# Side Chains at Work: A Nanobody on Phosphohistidine Phosphatase SixA

The target is phosphohistidine phosphatase SixA, from the Terrabacteria group.

Target sequence: MRVYFLRHGKAEDRAEWQGRDADRPLTPEGEEIMRREAEALRAMGLAPDVIVTSPLARARRTAEIVADGLGLSGRLVEDDRLAPGFDLDRLEQVFASRAPGARTVLVVGHEPDFSETVSALIGGGDVVMKKGGLARVDVAAPAAGGGRLEWLLTPALLGGR

Starting nanobody, the first parent: QVQLVESGGGSVQAGGSLRLSCAASGSINNLYVAGWFRQAPGKEREGVAALSLVTDSTYYANSVKGRFTVSLDNAKNTVYLQMNSLKPEDTALYYCAAGDKYSPRDFRPSDYNYWGQGTQVTVSA

This is the structural model for those sequences.
Amino acid sequence: MRVYFLRHGKAEDRAEWQGRDADRPLTPEGEEIMRREAEALRAMGLAPDVIVTSPLARARRTAEIVADGLGLSGRLVEDDRLAPGFDLDRLEQVFASRAPGARTVLVVGHEPDFSETVSALIGGGDVVMKKGGLARVDVAAPAAGGGRLEWLLTPALLGGR
Amino acid sequence: QVQLVESGGGSVQAGGSLRLSCAASGSINNLYVAGWFRQAPGKEREGVAALSLVTDSTYYANSVKGRFTVSLDNAKNTVYLQMNSLKPEDTALYYCAAGDKYSPRDFRPSDYNYWGQGTQVTVSA
């Protein structure tokens, strides 16, 4: 299975946000960067069979922007297993529940969960995922050492910002 | 730091009701789950009910579905467990818990950072 791990875009500063962390939104700049990223992903021909997002506002909005830019909004679903605390075990559960028979999956979520999960899949290493960063991992098994990192990209490399 | 203090436990006859309260000291804005676990004598601790602080969805163990309701009063920073149609099998020490890892479906105790001391519920036949 080809898995794209997308970290949510730039969000409002946590220190300045007055409500629940789950409701902390993308900044206007963060939204614009994700729109440009989505255009670049469409030009690359990225077309996941399913897009699964964390329910946190900043992740859901990132997923909505990317799905819209790809013309794939009908493939977007929410799954709370992608919320903070996500790990390899939850990745397996997400595949079974949301991506049965899928060849390509885009998941949208959080740090440090995504860098730790990608590191576990590839047998270790220090993986840095920036906000709006995207990793492609070819997953043979959702277990430690069960994947291959094909590439890791930043919004700057994708959309020039 | 969050501290959790349970109250409302006690003795009741089968078919009765109790409402447990869990007052949180400190902000819960950075937590993603709150819920209730229980431990009967000689048994392992088990999940009872959980509330997502992200989606506001509620989750229940099969043994309590339709009888128990978990809720949050944001103004009082208090989580409740309304327990109706109580059975002798519900007799246990009930713990309030909350965490910054999202686990309401799985009831994984390791995902809960904060625990209360427990309040005893006893249901007589």

Everything said here about structure and binding is computed, not measured in a laboratory. Residues are numbered sequentially along each chain.

## CDR2 beside Asp80

### Step 1

Problem: Tyr59 sits in CDR2, the binder's second binding loop, and hydrogen-bonds to the target's Asp80. Imagine a binder that differs from the parent only by Tyr59Thr. How would its affinity compare?

Solution: Lower affinity is predicted, so the parent stays. Thr59 has no lasting contact with the target in the model. The binder's Asp56 also loses its salt bridge with target Arg20, while Tyr32 and Arg105 pick up some packing on Ala22 and Arg81. A likely reason is that threonine is too small to replace tyrosine's contact with Asp80.

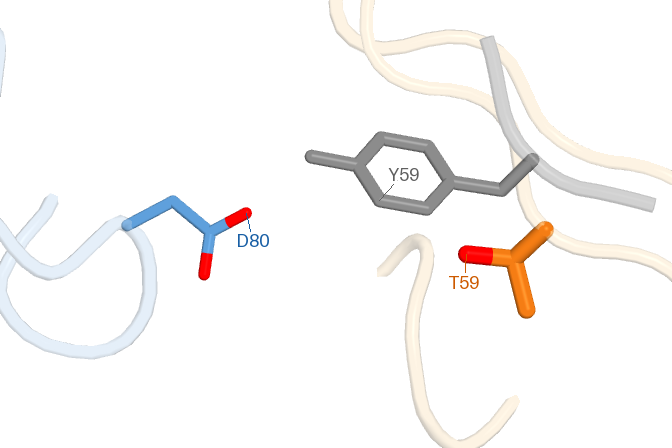
Close-up of Tyr59Thr near the target's Asp80, with the old side chain in gray, the new one in orange and the target's residues in blue. Here and below, any dashes link polar atoms that lie close in one sampled model; only those that persist from model to model count as bonds in the text.

## The tip of CDR3

### Step 2

Problem: Three neighbors in CDR3, the third binding loop, change at once: Lys101Gly + Tyr102Ser + Arg105Ser. In the parent, Lys101 packs against target Gly85. Tyr102 hydrogen-bonds to Asp80, packs on Asp80 and Ala83, and uses its backbone to reach Pro84 and Arg90. Arg105 forms a salt bridge with Asp80, though it also lies near two like charges, Arg81 and Arg98. Do these changes give the target a stronger partner?

Solution: No, a weaker one is predicted, and the parent stays. Gly101 makes only slight contact with Pro84, and Ser105 has no steady contact. Ser102 keeps the backbone pairing with Pro84, packs on Ala83, Pro84 and Gly85, and hydrogen-bonds to Arg90. The lost charge at position 105 may matter, since serine cannot form a salt bridge with Asp80, but three changes came together and none can be blamed alone.

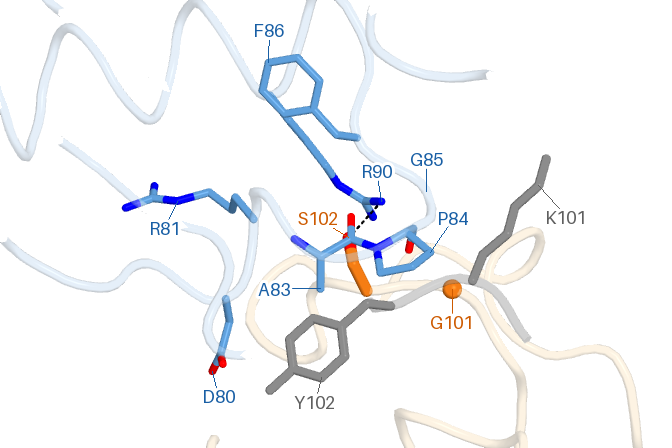
Close-up of Lys101Gly + Tyr102Ser, with Asp80, Ala83, Pro84, Gly85 and Arg90 among the target residues drawn.

### Step 3

Problem: Now Lys101Ser is tried alone. The parent's Lys101 still packs on target Gly85. Is it true that this change would leave binding unaffected?

Solution: No, binding is expected to drop, and the parent stays. Ser101 only grazes Pro84 and Gly85, while Arg105 gains packing on Arg81. The shorter serine probably gives up useful contact surface, at least with these neighbors around it.

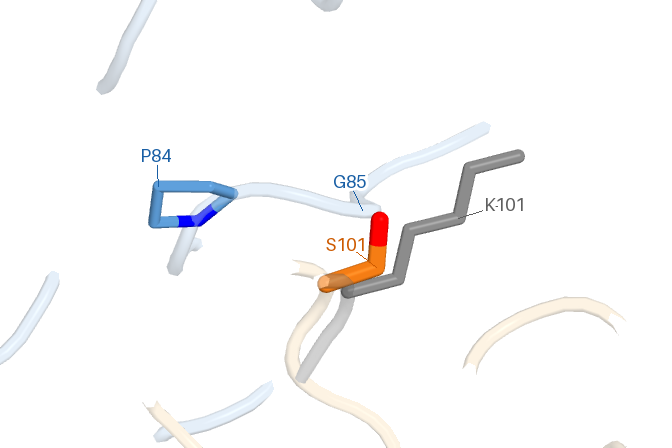
Close-up of Lys101Ser beside the target's Pro84 and Gly85.

### Step 4

Problem: The next variant joins CDR1, the first binding loop, to CDR3: Asn30Asp + Tyr102Ser + Pro104Ser. Asn30 lightly touches target Arg14 and Asp21. Tyr102 has the Asp80, Ala83, Pro84 and Arg90 contacts described in Step 2, and Pro104 has no steady contact. Would this variant outcompete the parent?

Solution: Plausibly it would. Stronger binding is predicted, and all three changes carry forward into a new parent. Asp30 forms a salt bridge with Arg14, despite lying near the like charge of Asp21. Ser102 keeps its packing on Ala83 and its backbone pairing with Pro84, and Ser104 makes light contact with Arg81 and Arg90. Two salt bridges disappear: Asp56 with Arg20, and Arg105 with Asp80. The new opposite-charge pair at Arg14 may help outweigh them, though the three changes are not separated.

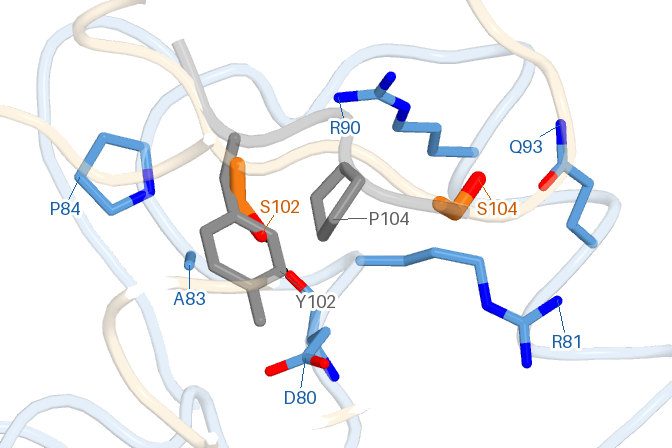
Close-up of Tyr102Ser + Pro104Ser, with the target's Asp80, Arg81, Ala83, Pro84, Arg90 and Gln93.

## CDR2 facing Glu78 and Asp80

### Step 5

Problem: Ser57, in CDR2, barely meets target Asp80. Does Ser57Arg cost anything in binding?

Solution: No, a gain is predicted, and Arg57 joins the new parent. It forms salt bridges with both Glu78 and Asp80. Elsewhere, the side chain of Arg108 gains a hydrogen bond to the backbone of Gly85 but loses a salt bridge with Asp89. Because this change stands alone, the gain belongs to it, and a positive side chain facing two acids is the likely reason.

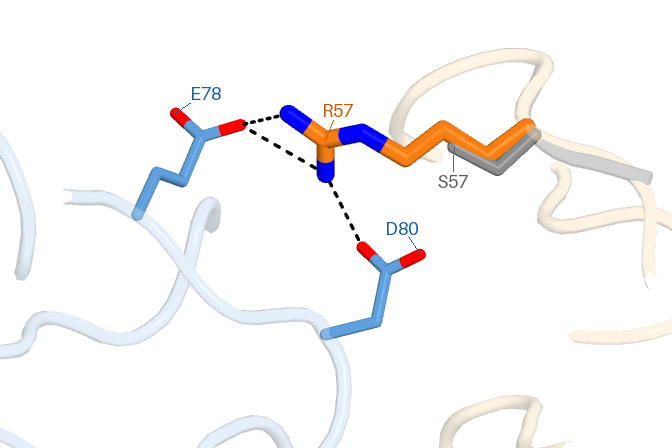
Close-up of Ser57Arg with the target's Glu78 and Asp80.

## CDR3 across Asp87 and Arg90, with CDR2 alongside

### Step 6

Problem: Imagine the parent with Asp100Asn + Ser102Asn + Arg108Phe, all in CDR3. Asp100 only brushes target Pro84. Ser102 hydrogen-bonds to Arg90 and to the backbone of Asp80, packs on Ala83 and pairs with Pro84 through its backbone. Arg108 forms a salt bridge with Asp87, reaches the backbone of Gly85, and packs on Arg90 despite the like charge. How would affinity compare?

Solution: Much lower affinity is predicted, so the parent stays. Asn100 contacts Pro84 as lightly as before. Asn102 keeps the Ala83 and Pro84 contacts but loses both side-chain hydrogen bonds. Phe108 merely touches Arg90. Phenylalanine has no charge to offer Asp87, which may explain much of the loss, though the changes are not tested apart.

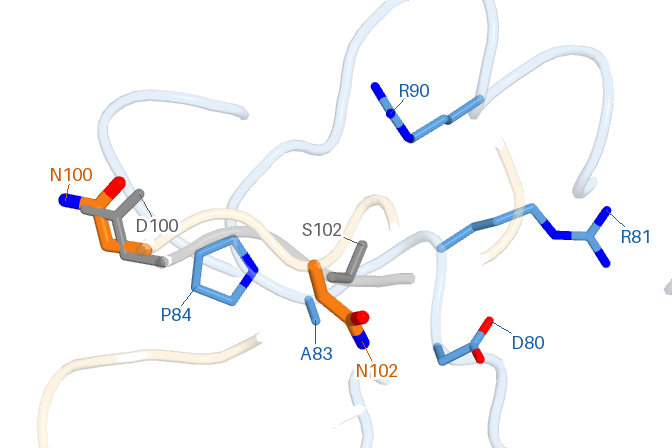
Close-up of Asp100Asn + Ser102Asn, with the target's Asp80, Arg81, Ala83, Pro84 and Arg90.

### Step 7

Problem: Ser52Pro + Ser104Phe + Arg108Met spans CDR2 and CDR3. Ser52 lightly touches target Asp80. Ser104 packs on Arg81 and hydrogen-bonds to Gln93. Arg108 has the Asp87, Gly85 and Arg90 contacts of Step 6. Is the result a stronger partner than the parent?

Solution: No, a much weaker one is predicted, and the parent stays. The model does not place this variant reliably on the target, so its new contacts cannot be read. One possible factor is that methionine, being uncharged, cannot keep the salt bridge with Asp87.

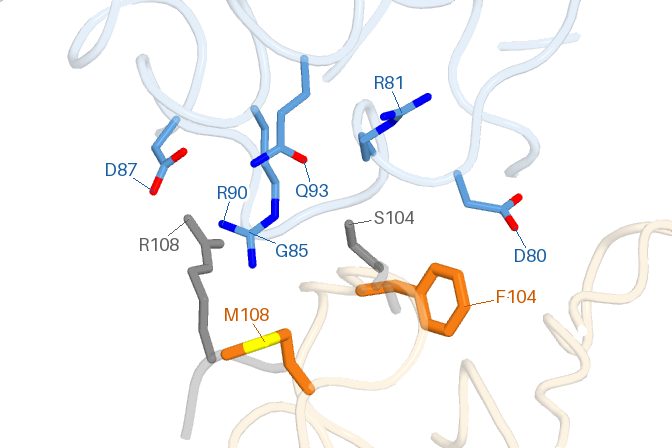
Close-up of Ser104Phe + Arg108Met, with the target's Arg81, Asp87, Arg90 and Gln93 among the residues drawn.

### Step 8

Problem: Consider Arg57Ser + Lys101Tyr + Ser104Pro. Two of these changes restore starting residues. Arg57 holds target Glu78 and Asp80 by salt bridges, Lys101 packs on Pro84 and Gly85, and Ser104 packs on Arg81 and hydrogen-bonds to Gln93. Would binding be unaffected?

Solution: No, a large drop is predicted, and the parent stays. Ser57 has no steady contact, Tyr101 packs only on Gly85, and Pro104 just touches Asp80. Ser103 gains contacts with Asp80 and Arg81, but the binder's Thr55, Ser102 and Asp106 each lose a hydrogen bond. Removing the positive charge at position 57 is a likely contributor, in line with Step 5.

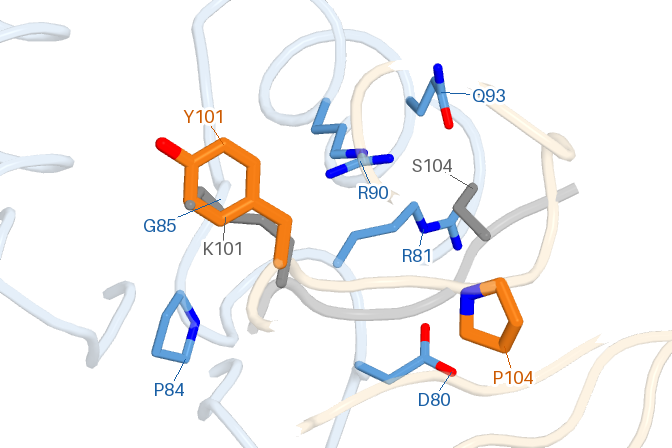
Close-up of Lys101Tyr + Ser104Pro, with the target's Arg81, Pro84, Gly85 and Gln93 among the residues drawn.

### Step 9

Problem: The variant Ser52Lys + Arg108Tyr + Asp111Gln touches both loops again. Ser52 brushes target Asp80, Arg108 bonds to Asp87 and Gly85 and packs on Arg90, and Asp111 forms a salt bridge with Arg90. Would it outcompete the parent?

Solution: Plausibly it would lose, and by a wide predicted margin. The parent stays. Lys52 still only brushes Asp80, Tyr108 has no steady contact, and Gln111 keeps a hydrogen bond to Arg90 but not the salt bridge. Arg57 also loses Glu78, and Tyr59 loses Asp80. Neither tyrosine nor glutamine carries the charge of the residue it replaces, which probably weakens the hold on Asp87 and Arg90.

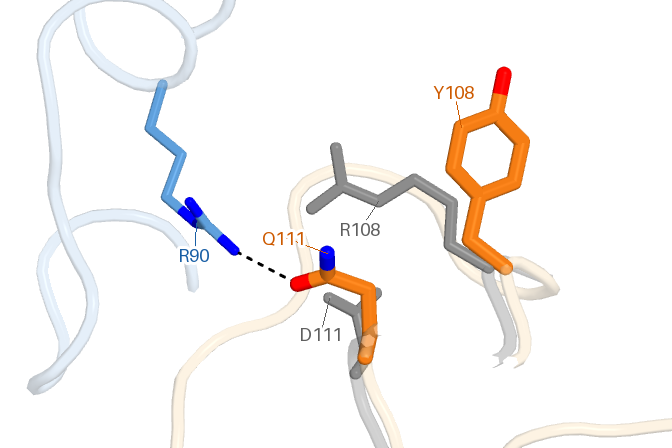
Close-up of Arg108Tyr + Asp111Gln at the target's Arg90, with the old binder laid onto the new pose.

### Step 10

Problem: Asp100Lys + Lys101Tyr + Ser102Tyr rebuilds the CDR3 tip and brings back the starting tyrosine at position 102. Asp100 brushes target Pro84, Lys101 packs on Pro84 and Gly85, and Ser102 contacts Asp80, Ala83, Pro84 and Arg90. Does this cost anything in binding?

Solution: Yes, a large loss is predicted, and the parent stays. Yet Lys100 and Tyr101 keep much the same contacts as their predecessors, and Tyr102 packs on Asp80 and Ala83, hydrogen-bonds to Asp80, and reaches Pro84 and Arg90 through its backbone. Some contacts fade elsewhere, including the salt bridge from Arg57 to Glu78. The contacts alone do not clearly explain so large a fall.

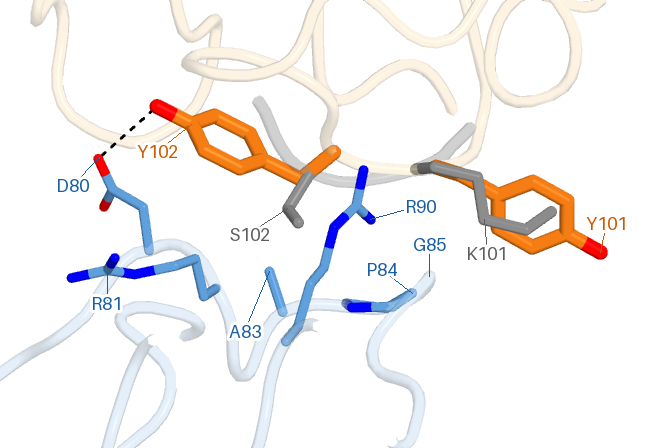
Close-up of Lys101Tyr + Ser102Tyr, with the target's Asp80, Ala83, Pro84, Gly85 and Arg90 among the residues drawn.

### Step 11

Problem: Imagine the parent with Asp100Lys + Lys101Gly + Ser110Lys, all in CDR3. Asp100 brushes target Pro84, Lys101 packs on Pro84 and Gly85, and Ser110 has no steady contact. How would affinity compare?

Solution: Higher affinity is predicted, and all three changes enter the new parent. Lys110 forms a salt bridge with Asp87. Lys100 and Gly101 touch Pro84 and Gly85 only lightly, Ser104 gains packing on Arg90, and Ser102 loses its hydrogen bond to the backbone of Asp80. The new positive charge near Asp87 is a plausible source of the gain, although the changes were not tried singly.

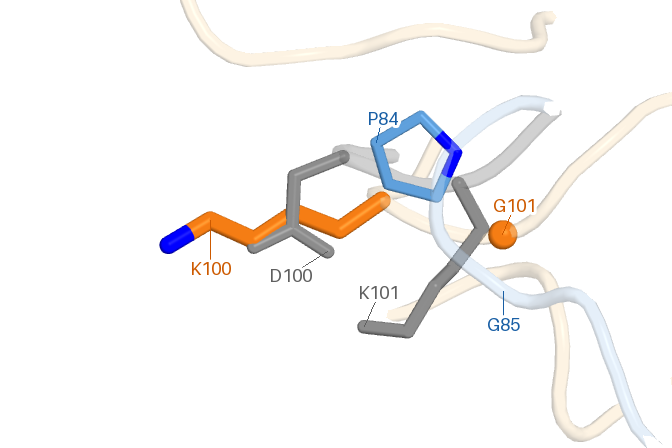
Close-up of Asp100Lys + Lys101Gly beside the target's Pro84 and Gly85.

## CDR1 and CDR3 on either side of the site

### Step 12

Problem: Asn29Gln + Ser102Asn + Asp111Leu draws on CDR1 and CDR3. Asn29 packs on target Gly19 and Arg20, bonds to the backbone of Gly19 through its side chain, and pairs with Asp21 backbone to backbone. Ser102 contacts Arg81, Ala83, Pro84 and Arg90, and Asp111 forms a salt bridge with Arg90. Is this a stronger partner than the parent?

Solution: No, a much weaker one is predicted, and the parent stays. Gln29 loses the side-chain bond to Gly19 but keeps its other contacts. Asn102 actually gains hydrogen bonds to the target's backbone. Leu111 packs on Gly85 instead of pairing with Arg90. Leucine's lack of charge is one likely cause, though the changes cannot be separated.

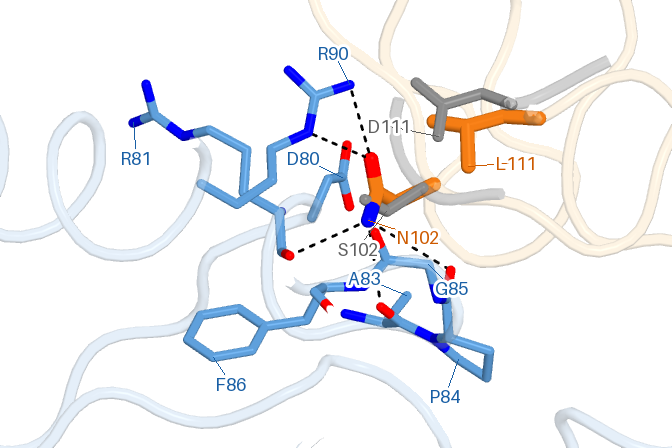
Close-up of Ser102Asn + Asp111Leu, with the target's Arg81, Ala83, Pro84, Gly85 and Arg90 among the residues drawn.

### Step 13

Problem: Ser52Trp is a single change in CDR2, where Ser52 barely touches target Asp80. Would it leave binding unaffected?

Solution: No, binding is predicted to fall sharply, and the parent stays. Trp52 does pack on Asp80 and Ala83, but neighboring Thr55 loses its packing on Pro55 and Asp80 and its hydrogen bond to Asp80. The bulk of tryptophan probably disturbs more than it adds.

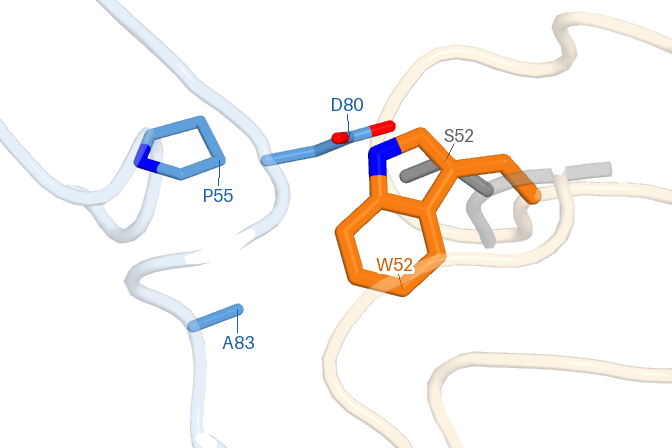
Close-up of Ser52Trp with the target's Pro55, Asp80 and Ala83.

### Step 14

Problem: In Asn29Gly + Gly101Thr + Ser104Tyr, Asn29 starts with the Gly19, Arg20 and Asp21 contacts of Step 12. Gly101 lightly touches target Pro84 and Gly85, while Ser104 packs on Arg81 and Arg90 and hydrogen-bonds to Gln93. Would the variant outcompete the parent?

Solution: Plausibly not. It is predicted to lose badly, and the parent stays. Gly29 keeps only the backbone pairing with Asp21. Thr101 gains packing on Pro84 and Gly85, while Tyr104 packs on Arg81 but loses Arg90 and Gln93. Glycine has no side chain with which to hold Gly19 and Arg20, a likely part of the loss.

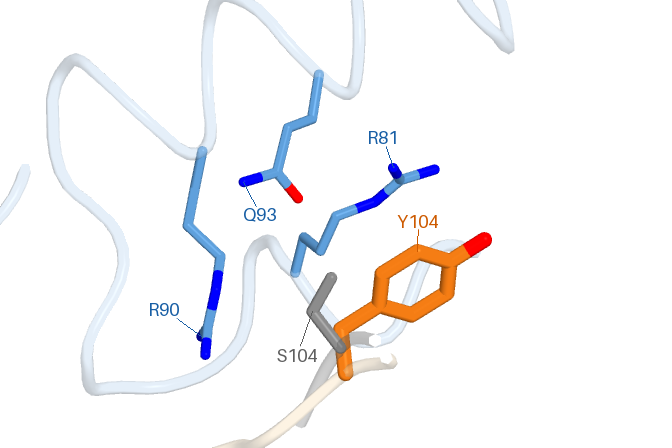
Close-up of Ser104Tyr with the target's Arg81, Arg90 and Gln93.

### Step 15

Problem: Leu53, in CDR2, reaches target Arg20 through a hydrogen bond from its own backbone. Does Leu53Met cost anything in binding?

Solution: No cost is expected. Binding holds at about the same level, and the parent stays. Met53 keeps the same backbone hydrogen bond. Both side chains are nonpolar and similar in size, so an even result is reasonable.

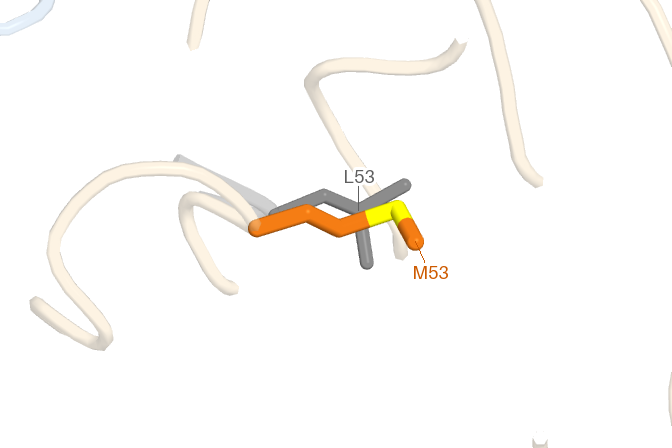
Close-up of Leu53Met, where no target residue is close enough to be drawn.

### Step 16

Problem: Imagine the parent with Tyr32Thr + Ser52Ala + Gly101Leu, one change in each binding loop. Tyr32, in CDR1, hydrogen-bonds to target Asp21 and packs on Leu56 and Pro84. Ser52 grazes Asp80, and Gly101 grazes Pro84 and Gly85. How would affinity compare?

Solution: Much lower affinity is predicted, and the parent stays. The variant has no dependable modelled placement, so there are no new contacts to interpret. Threonine's smaller size, which leaves less to pack on Leu56 and Pro84, may contribute.

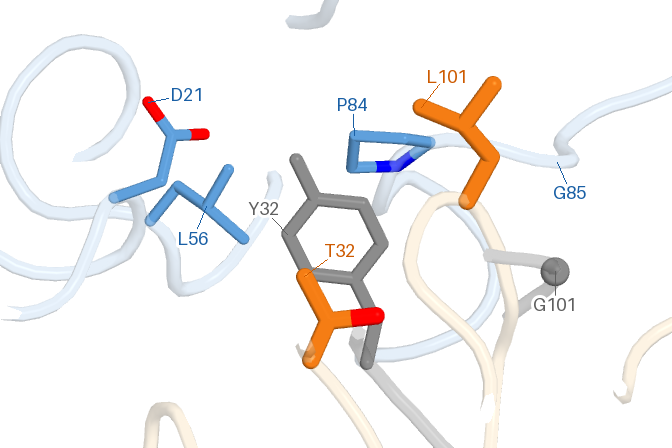
Close-up of Tyr32Thr + Gly101Leu, with the target's Asp21, Leu56, Pro84 and Gly85.

### Step 17

Problem: Tyr32Phe + Ser52Arg + Ser102Gln revisits three positions. Tyr32 has the Asp21, Leu56 and Pro84 contacts of Step 16, Ser52 grazes target Asp80, and Ser102 contacts Arg81, Ala83, Pro84 and Arg90. Is this a stronger partner than the parent?

Solution: No, a much weaker one is predicted, and the parent stays. Again the modelled placement is too uncertain to read. Phenylalanine keeps the ring but lacks the hydroxyl that could hydrogen-bond to Asp21, a possible factor among three untested separately.

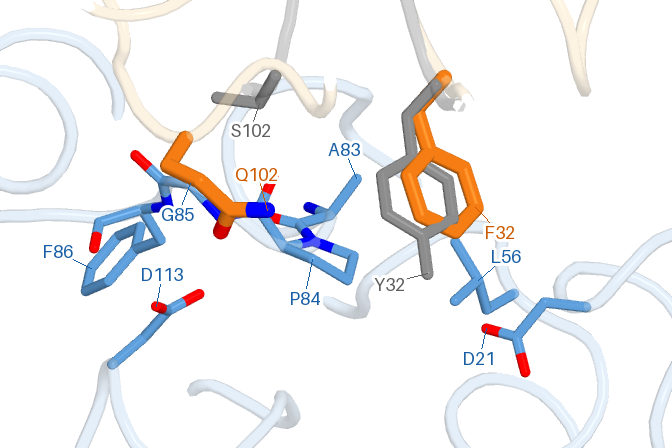
Close-up of Tyr32Phe + Ser102Gln, with the variant laid onto the earlier design's pose and Asp21, Leu56, Ala83 and Pro84 among the target residues drawn.

## The whole interface

The best design overall is the parent formed at Step 11, predicted to bind far better than the starting nanobody. It carries Asn30Asp + Ser57Arg + Asp100Lys + Lys101Gly + Tyr102Ser + Pro104Ser + Ser110Lys.

Final sequence: QVQLVESGGGSVQAGGSLRLSCAASGSINDLYVAGWFRQAPGKEREGVAALSLVTDRTYYANSVKGRFTVSLDNAKNTVYLQMNSLKPEDTALYYCAAGKGSSSRDFRPKDYNYWGQGTQVTVSA

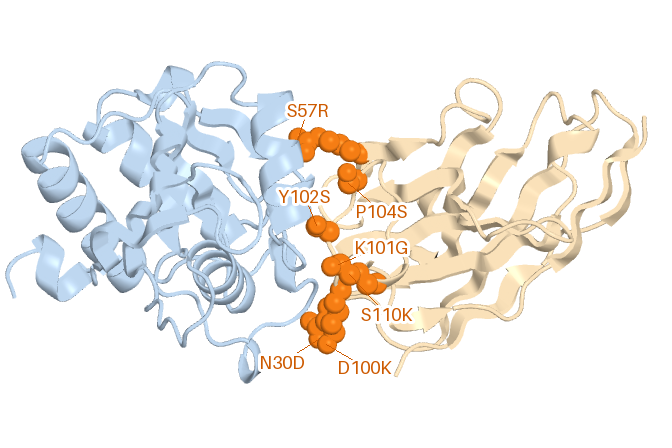
The whole final complex, with the target in pale blue, the binder in pale orange and the side chains that differ from the start as orange spheres.

## What this target wants from a binder

The predictions favor a binder that matches charge with charge. Target Glu78 and Asp80 call for a positive side chain at position 57, the clearest lesson here because Ser57Arg was tested alone. Asp87 appears to want Arg108, with Lys110 as a likely helper: phenylalanine, methionine and tyrosine at 108 all appeared in much weaker variants, though always with other changes. Arg90 is met by Asp106 and Asp111, and replacing Asp111 with glutamine or leucine accompanied large losses. Asp30 probably adds a similar hold on Arg14.

Polar and aromatic contacts complete the interface. Tyr59 is favored for its reach to Asp80, and Tyr32 seems worth keeping for Asp21, Leu56 and Pro84. Asn29 suits Gly19 and Arg20. Small serines at 102 and 104 belong to the best design, and larger replacements there came only in losing combinations, so their separate value remains open.

Position 52 is best left small, as tryptophan alone was predicted to do great harm. Position 53 tolerates methionine. Position 101 depends on its surroundings: serine weakened the early parent, yet glycine sits in the best design. Above all, the predictions advise against trading a paired charge for a neutral side chain, or assuming that a bulkier residue with more contacts must bind better.